Mutations in a minibinder against an antitoxin SocA-like protein

The target is an antitoxin SocA-like Panacea domain-containing protein.

Target sequence: MARIFEVAKYITERTGEVSAMKLQKLMYYAQAWSLVWEEEPLFPEDFQAWANGPVIPTLYARHRGMFKVSSSLFDDADSESLTQAERGNVDKVLAFYGDKTAQWLSNLTHQENPWLEARQGLPVGASSEAIIPQAALHEYYSSL

Starting binder sequence: MALLYRQIKTNKYMRKNGLKGTKEYKELVKAANKEAEKVFKALGIESSSLEESDIDDAFMFLFQ

Modelled complex:
């Protein structure tokens, strides 16, 4: 089972039903802060710098055509595979970001170097599949 | 789609001008959510009933 679905299962168990776009942003910050706090990614899958912010394409494929998702979308995944440290780190991310809308989080990513640098000057609405490197995440979020 | 776009823009304007929480604002958000549900159904998009907090995400989903 892909690591992203185990993490998505854990997040949606905590948030309850959530917009799919908000889930993508919560996954993004969970990865970013894992790189800062543990010097390791929470999952190996890459984010791409899409117009509305960072997106994991394989996670998008799971929720495509859905506005909101719940933990039932990830019933094939086991959230208990996360270690106590990983769950604690995700909980901190949820405490800080979890009450924000997808639009608020998307706007935040548009002001931060990892998404901006991966966009390489494209217009705001332009499509892109450029990968946001984990090194860029580590560098930027460590500086905050 | 045009009606929903205008409803959401009006709701954002009211929010930026300190009118969140007024009866007028809440009624407009409720109307926009009902229209968004109709649009989701017409497009084949799975959704649940929308709440006040969903309207900005719905706008982003449909128009961005």
């Amino acid at each position: 089972m892909a690591r992203i679905f185990e993490v998505a299962k854990y997040i949606t168990e905590r948030t309850g039903e959530v917009s799919a776009m908000k889930l993508q942003k919560l996954m993004y910050y969970a990865q970013a802060w894992s790189l800062v706090w543990e010097e390791e990614p929470l999952f190996p899958e890459d984010f791409q710098a899409w117009a509305n912010g960072p997106v994991i394409p394989t996670l998008y494929a799971r929720h495509r055509g859905m506005f909101k998702v719940s933990s039932s979308l990830f019933d094939d995944a086991d959230s208990e595979s996360l270690t106590q440290a990983e769950r604690g780190n995700v909980d901190k991310v949820l405490a800080f970001y979890g009450d924000k809308t997808a639009q608020w989080l998307s706007n935040l990513t548009h002001q931060e170097n990892p998404w901006l640098e991966a966009r390489q000057g494209l217009p705001v609405g332009a499509s892109s599949e450029a990968i946001i490197p984990q090194a860029a995440l580590h560098e930027y979020y460590s500086s905050l | 789609m045009a009606l929903l776009y205008r409803q959401i823009k009006t709701n954002k304007y009211m929010r930026k001008n300190g009118l969140k929480g007024t009866k007028e604002y809440k009624e407009l958000v409720k109307a926009a959510n009902k229209e968004a549900e109709k649009v989701f159904k017409a497009l084949g998009i799975e959704s649940s009933s929308l709440e006040e907090s969903d309207i900005d995400d719905a706008f982003m989903f449909l128009f961005q």

All structures and binding effects described here are computed, and none has been measured.

The first candidate has glutamate in place of Asp54, in the binder's third helix. The aspartate lies against the target's Phe67 and Lys68, forming a salt bridge with the lysine. Computed binding goes down sharply, and no reliable bound structure emerges. Glutamate keeps the charge but adds a methylene group, so side-chain length probably matters here.

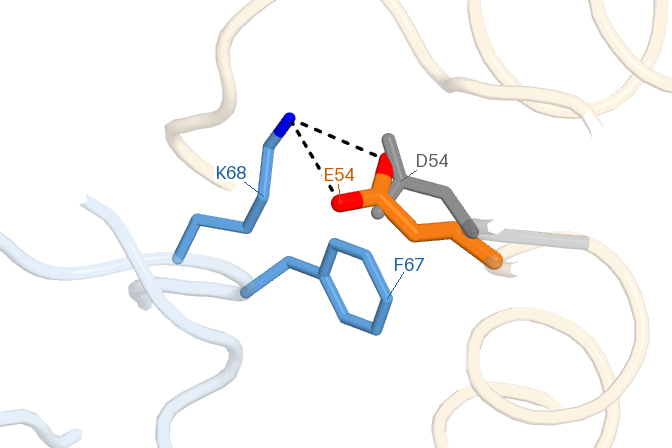
Glutamate in place of Asp54 near target Phe67 and Lys68, with the old side chain gray, the new one orange and target residues blue. These views use one predicted model apiece and draw its polar contacts as dashes; the text follows the consensus of the predictions, so the two can differ.

In the same helix, Asp56 rests against the target's Gln103. Alanine in its place is expected to hurt badly, and the binder's position becomes uncertain. A methyl group may be too small or too nonpolar to stand in for a carboxylate beside the glutamine.

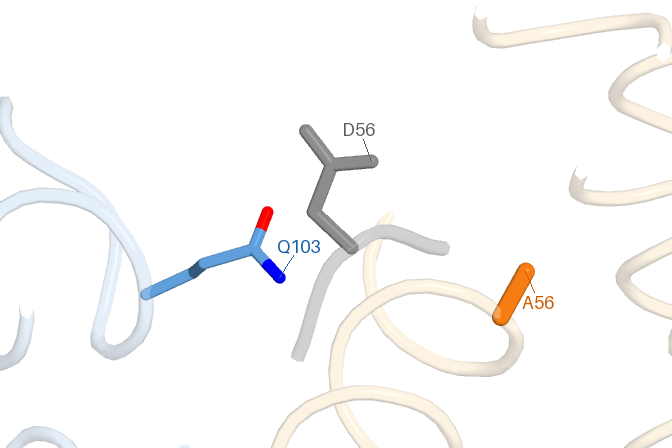
Alanine in place of Asp56, overlaid on the parent structure beside target Gln103.

Another candidate puts leucine in place of Asp56, the neighbor of target Gln103. Computed binding falls steeply, with no dependable model of the complex. Since both a small and a larger nonpolar residue fare poorly, the aspartate's charge or polarity likely counts for more than its bulk.

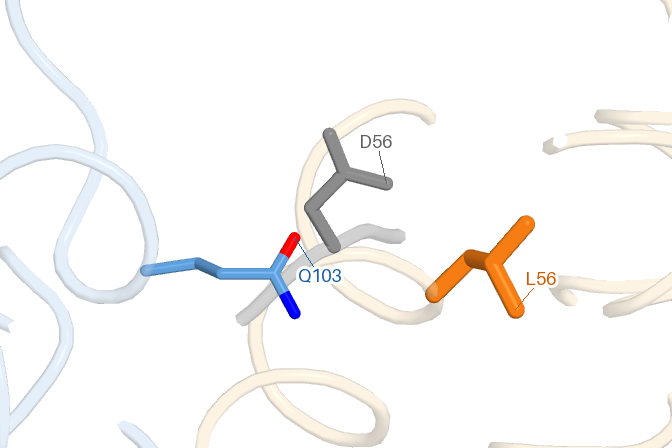
Leucine in place of Asp56, overlaid on the parent structure beside target Gln103.

Tyrosine in place of Gln64 alters the binder's C-terminal residue, which has a backbone hydrogen bond with the target's Asn52. Computed binding goes down. That bond survives the mutation, so the contacts do not explain the loss.

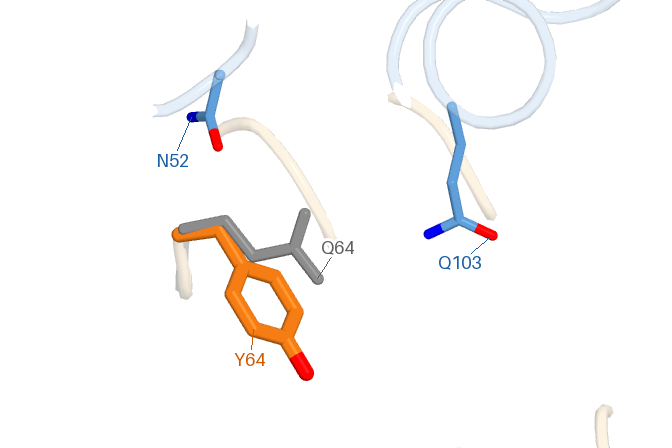
Tyrosine in place of Gln64, with target Asn52 and Gln103.

Val39, in the binder's second helix, makes no lasting contact with the target. With arginine in its place, computed binding is essentially unchanged, and the mutation is not kept. The arginine also stays clear of the target, which may be why so different a side chain is tolerated.

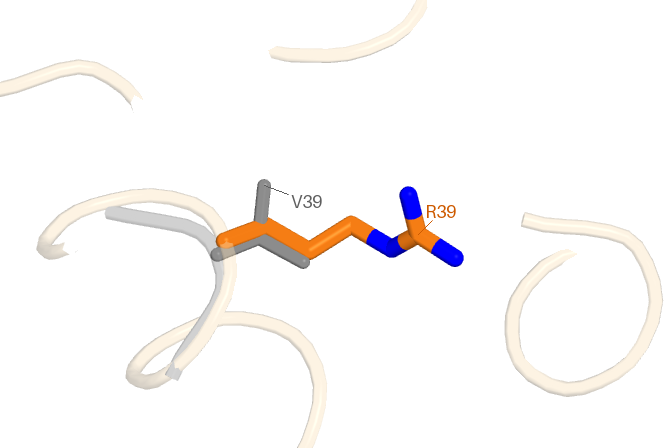
Arginine in place of Val39, with no target residue close enough to show.

The next candidate has isoleucine in place of Ala58, a third-helix residue touching the target's Phe67. Computed binding goes up greatly, and this candidate becomes the parent sequence, on which further mutations are made. Isoleucine meets the same ring, and its larger hydrocarbon side chain probably fills space that alanine leaves open. The gain comes even though binder Asp54 loses its close packing with target Lys68.

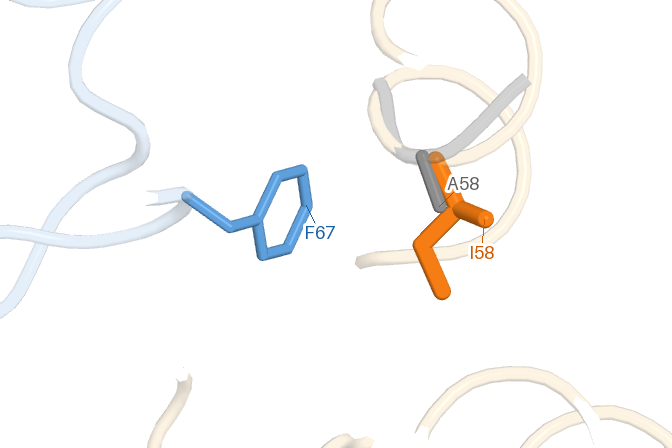
Isoleucine in place of Ala58, with target Phe67.

Lysine in place of Leu43 changes a second-helix position that has no regular partner on the target. The mutation is expected to help, and it joins Ile58 in the parent sequence. Lysine finds no regular partner either, so the contacts offer no explanation. One possibility is that a charged residue suits this part of the binder's surface better than an oily one.

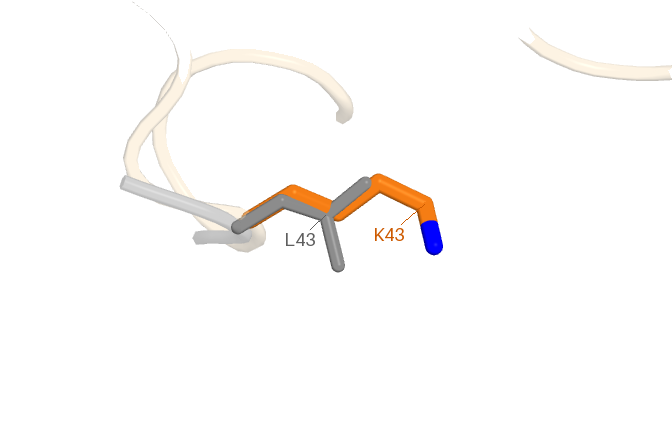
Lysine in place of Leu43, with no target residue close enough to show.

Asp57, in the binder's third helix, hydrogen-bonds to the target's Ser19 and to the backbone of Ala102 and Gln103, while nestling against Ser19, Phe67 and Ala102. Serine in its place sends computed binding far down. Only the Phe67 contact remains, and binder Gln64 loses a hydrogen bond that it makes to target Gln103 in the parent sequence. Serine presumably lacks the reach and the paired oxygens that let a carboxylate engage these groups together.

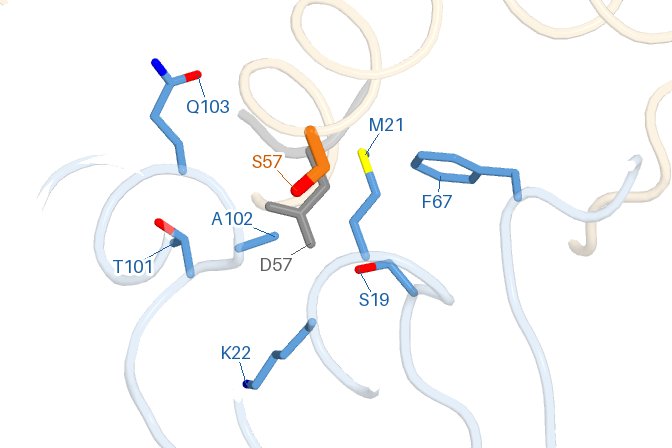
Serine in place of Asp57, with target residues including Ser19, Phe67, Ala102 and Gln103.

Leucine in place of Asp57 sets a branched hydrocarbon where the aspartate bonds to target Ser19 and the nearby backbone. It is expected to hurt severely, and the binder cannot be placed with confidence. Leucine resembles aspartate in outline but has no side-chain hydrogen bonding, which suggests that shape alone is insufficient.

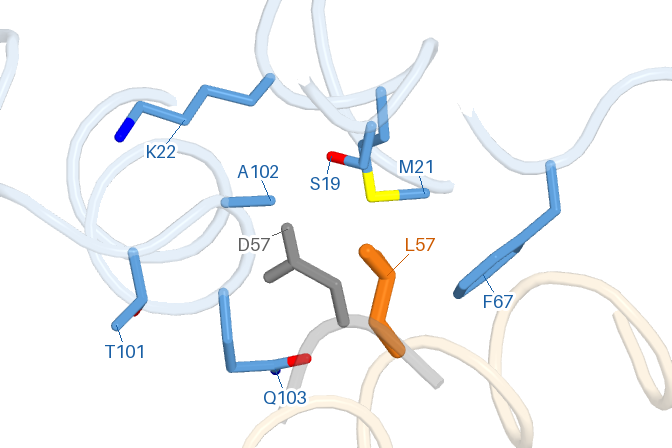
Leucine in place of Asp57, with target residues including Ser19, Phe67, Ala102 and Gln103.

A turn further along the helix, Met60 lies among the target's Met21, Asn52, Ala102, Gln103 and Ser106. With alanine in its place, computed binding goes down heavily. Alanine reaches only Met21, and the bond from binder Gln64 to target Gln103 disappears. The long, flexible methionine seems to fill a space that a methyl group cannot.

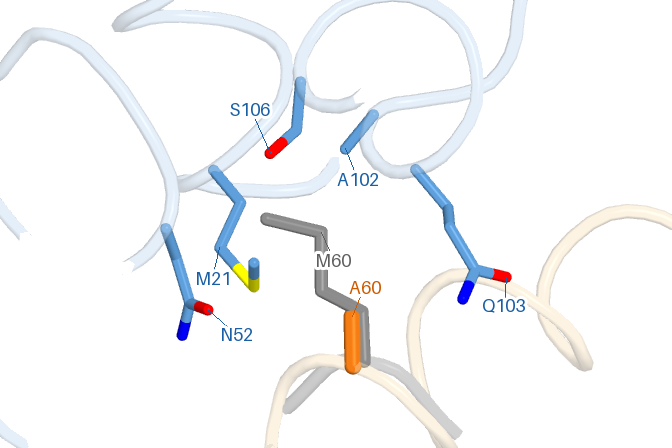
Alanine in place of Met60, with target Met21, Asn52, Ala102, Gln103 and Ser106.

Isoleucine in place of Phe40 removes a second-helix ring that leans on the target's Phe67. A large drop in computed binding follows, with no trustworthy bound arrangement. Isoleucine is also hydrophobic, so the ring's flat shape and reach are probably what is missed.

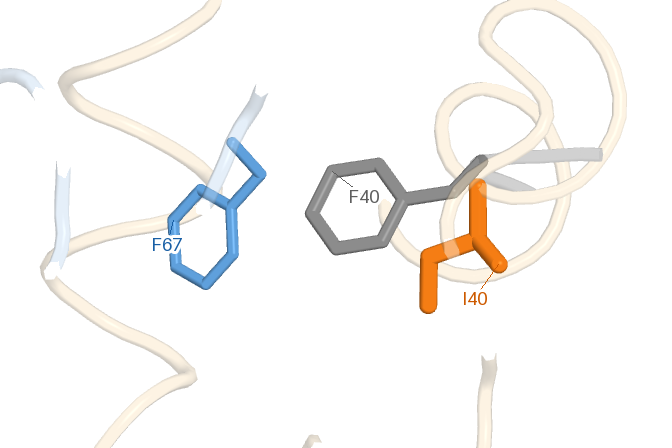
Isoleucine in place of Phe40, with target Phe67.

Tyrosine in place of Phe40 adds a hydroxyl to the ring that meets target Phe67. Computed binding goes down sharply, and the structure is too uncertain to assign contacts. The hydroxyl may be crowded or buried without a partner. Together with the isoleucine result, this suggests a site closely matched to phenylalanine.

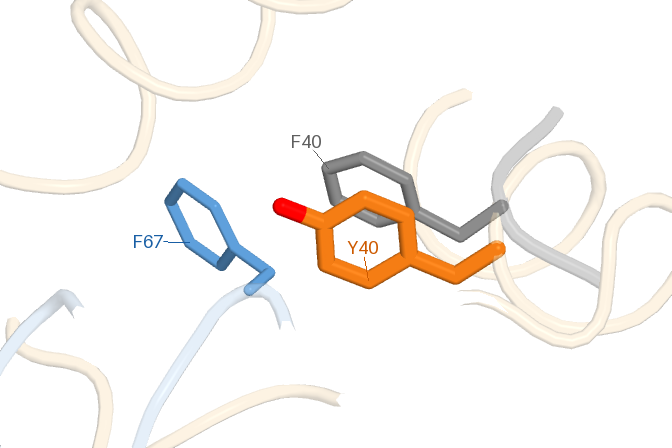
Tyrosine in place of Phe40, overlaid on the parent structure beside target Phe67.

Serine in place of Met60 brings a small polar group to the patch formed by target Met21, Asn52, Ala102, Gln103 and Ser106. This is expected to hurt greatly. Serine touches Met21 and hydrogen-bonds to Gln103, but binder Asp57 loses its packing against target Ser19, and binder Gln64 its bond to Gln103. As with alanine, lost volume is the likely cause, and the new hydrogen bond does not appear to make up for it.

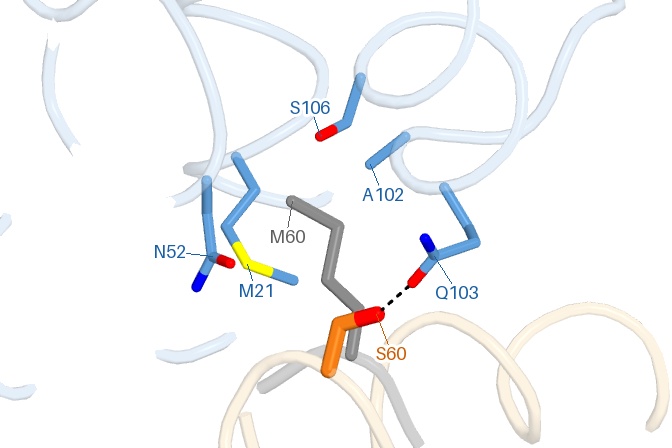
Serine in place of Met60, with target Met21, Asn52, Ala102, Gln103 and Ser106.

Ile45, in the loop between the binder's second and third helices, lies along the target's Gly65, Met66 and Phe67. Leucine in its place takes computed binding down by a wide margin. Leucine touches only Gly65, binder Glu46 loses its backbone-to-backbone hydrogen bond with Phe67, and binder Gln64 no longer bonds to target Gln103. The side chains are isomers, so branching next to the backbone may be what holds the two loops in register.

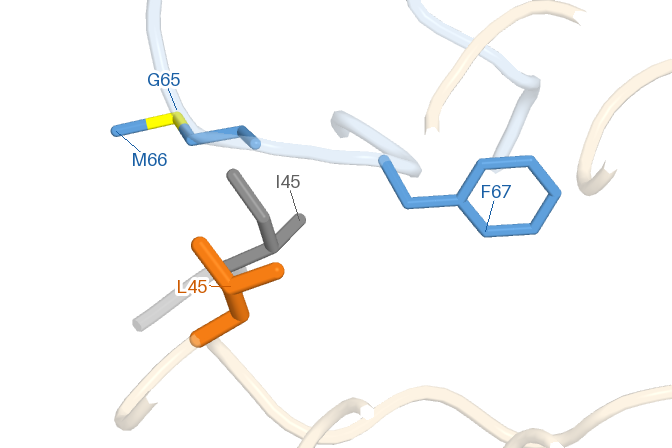
Leucine in place of Ile45, with target Gly65, Met66 and Phe67.

Alanine in place of Ile58 returns this neighbor of target Phe67 to its starting identity, now with Lys43 present in the binder. Computed binding drops far below that of the parent sequence. Alanine still touches Phe67, but binder Met60 loses contact with target Asn52. The result supports the inference that the larger residue packs more fully here.

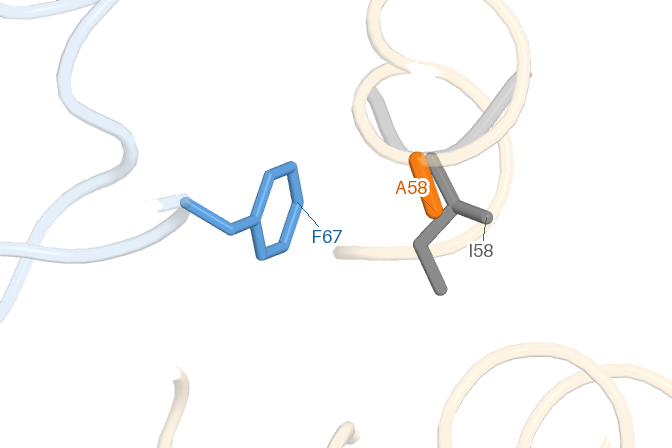
Alanine in place of Ile58, with target Phe67.

Phe59, in the binder's third helix, only grazes the target's Gln103. Tyrosine in its place leaves computed binding about level, and the parent sequence stands. Tyrosine's contact is just as faint, so this peripheral position probably has room for a hydroxyl.

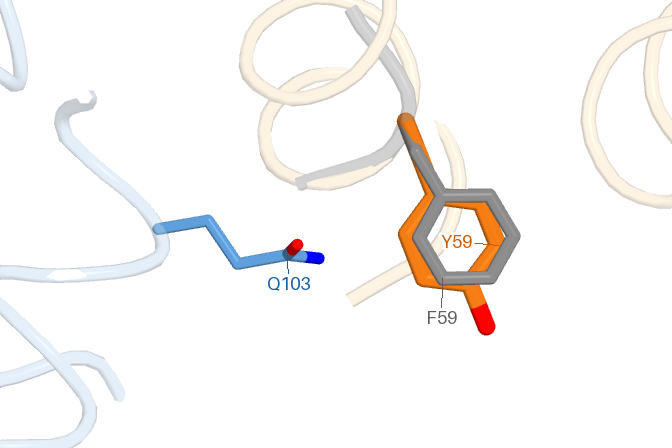
Tyrosine in place of Phe59, with target Gln103.

Glycine in place of Ser48 changes a binder loop residue that hydrogen-bonds to the target's Glu17. Computed binding goes up, and the mutation enters the parent sequence. Glycine merely brushes target Glu17 and Lys68, but binder Ser49 gains a backbone hydrogen bond with Glu17, and binder Asp54 again packs against Lys68. Glycine's wider range of backbone angles may let the loop settle more favorably.

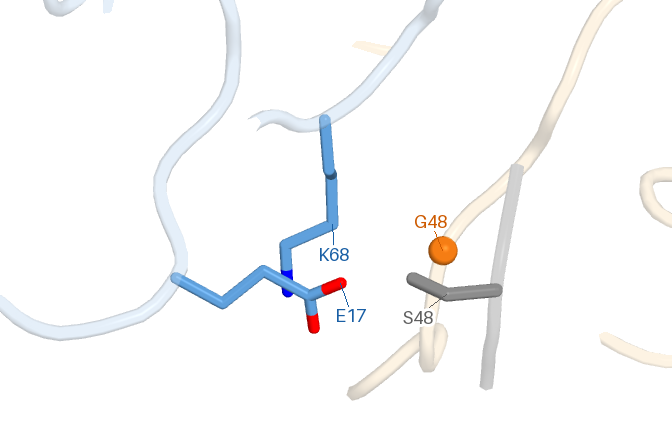
Glycine in place of Ser48, with target Glu17 and Lys68.

The best candidate overall has lysine in place of Leu43, glycine in place of Ser48 and isoleucine in place of Ala58. Its computed binding is far above that of the starting sequence, and its interface is predicted with confidence.

Final binder sequence: MALLYRQIKTNKYMRKNGLKGTKEYKELVKAANKEAEKVFKAKGIESGSLEESDIDDIFMFLFQ

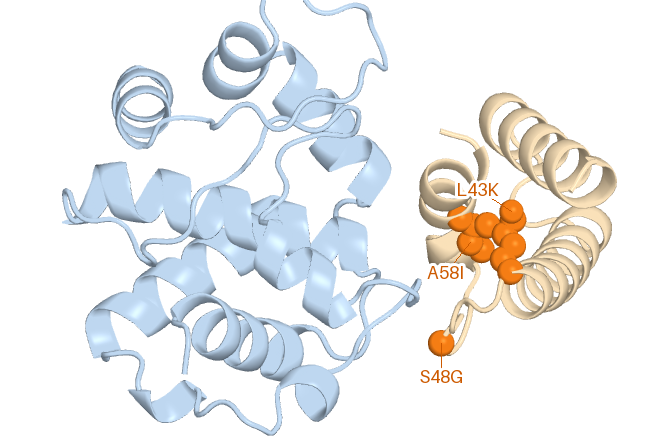
The whole final complex, with the target pale blue, the binder pale orange and the side chains that differ from the start as orange spheres.

The predictions favor a binder that surrounds the target's Phe67 with closely fitted nonpolar side chains: phenylalanine at binder position 40 and isoleucine at 45 and 58, alongside Leu50 and Phe61, which are not varied here. They also favor a long side chain, as in binder Met60, across the patch around target Met21 and Ala102.

For polar contacts, they favor aspartate at binder position 54 for the salt bridge to target Lys68, at 56 beside target Gln103, and at 57 for hydrogen bonds to target Ser19 and the backbone of Ala102 and Gln103. The binder's loop contributes backbone hydrogen bonds, from Glu46 to target Gly65 and Phe67 and from Ser49 to target Glu17 and Lys68, with glycine preferred to serine at 48. Lysine is preferred to leucine at binder position 43, and glutamine to tyrosine at 64, for reasons the contacts leave open.

The changes to avoid, on these predictions, are shrinking binder residue 58 or 60, removing the carboxylate at 56 or 57, and assuming that a similar residue will serve at the heart of the interface. Glutamate at 54, tyrosine at 40 and leucine at 45 all look conservative, yet each is expected to hurt greatly, whereas the mutations at the outlying positions 39 and 59 make little predicted difference.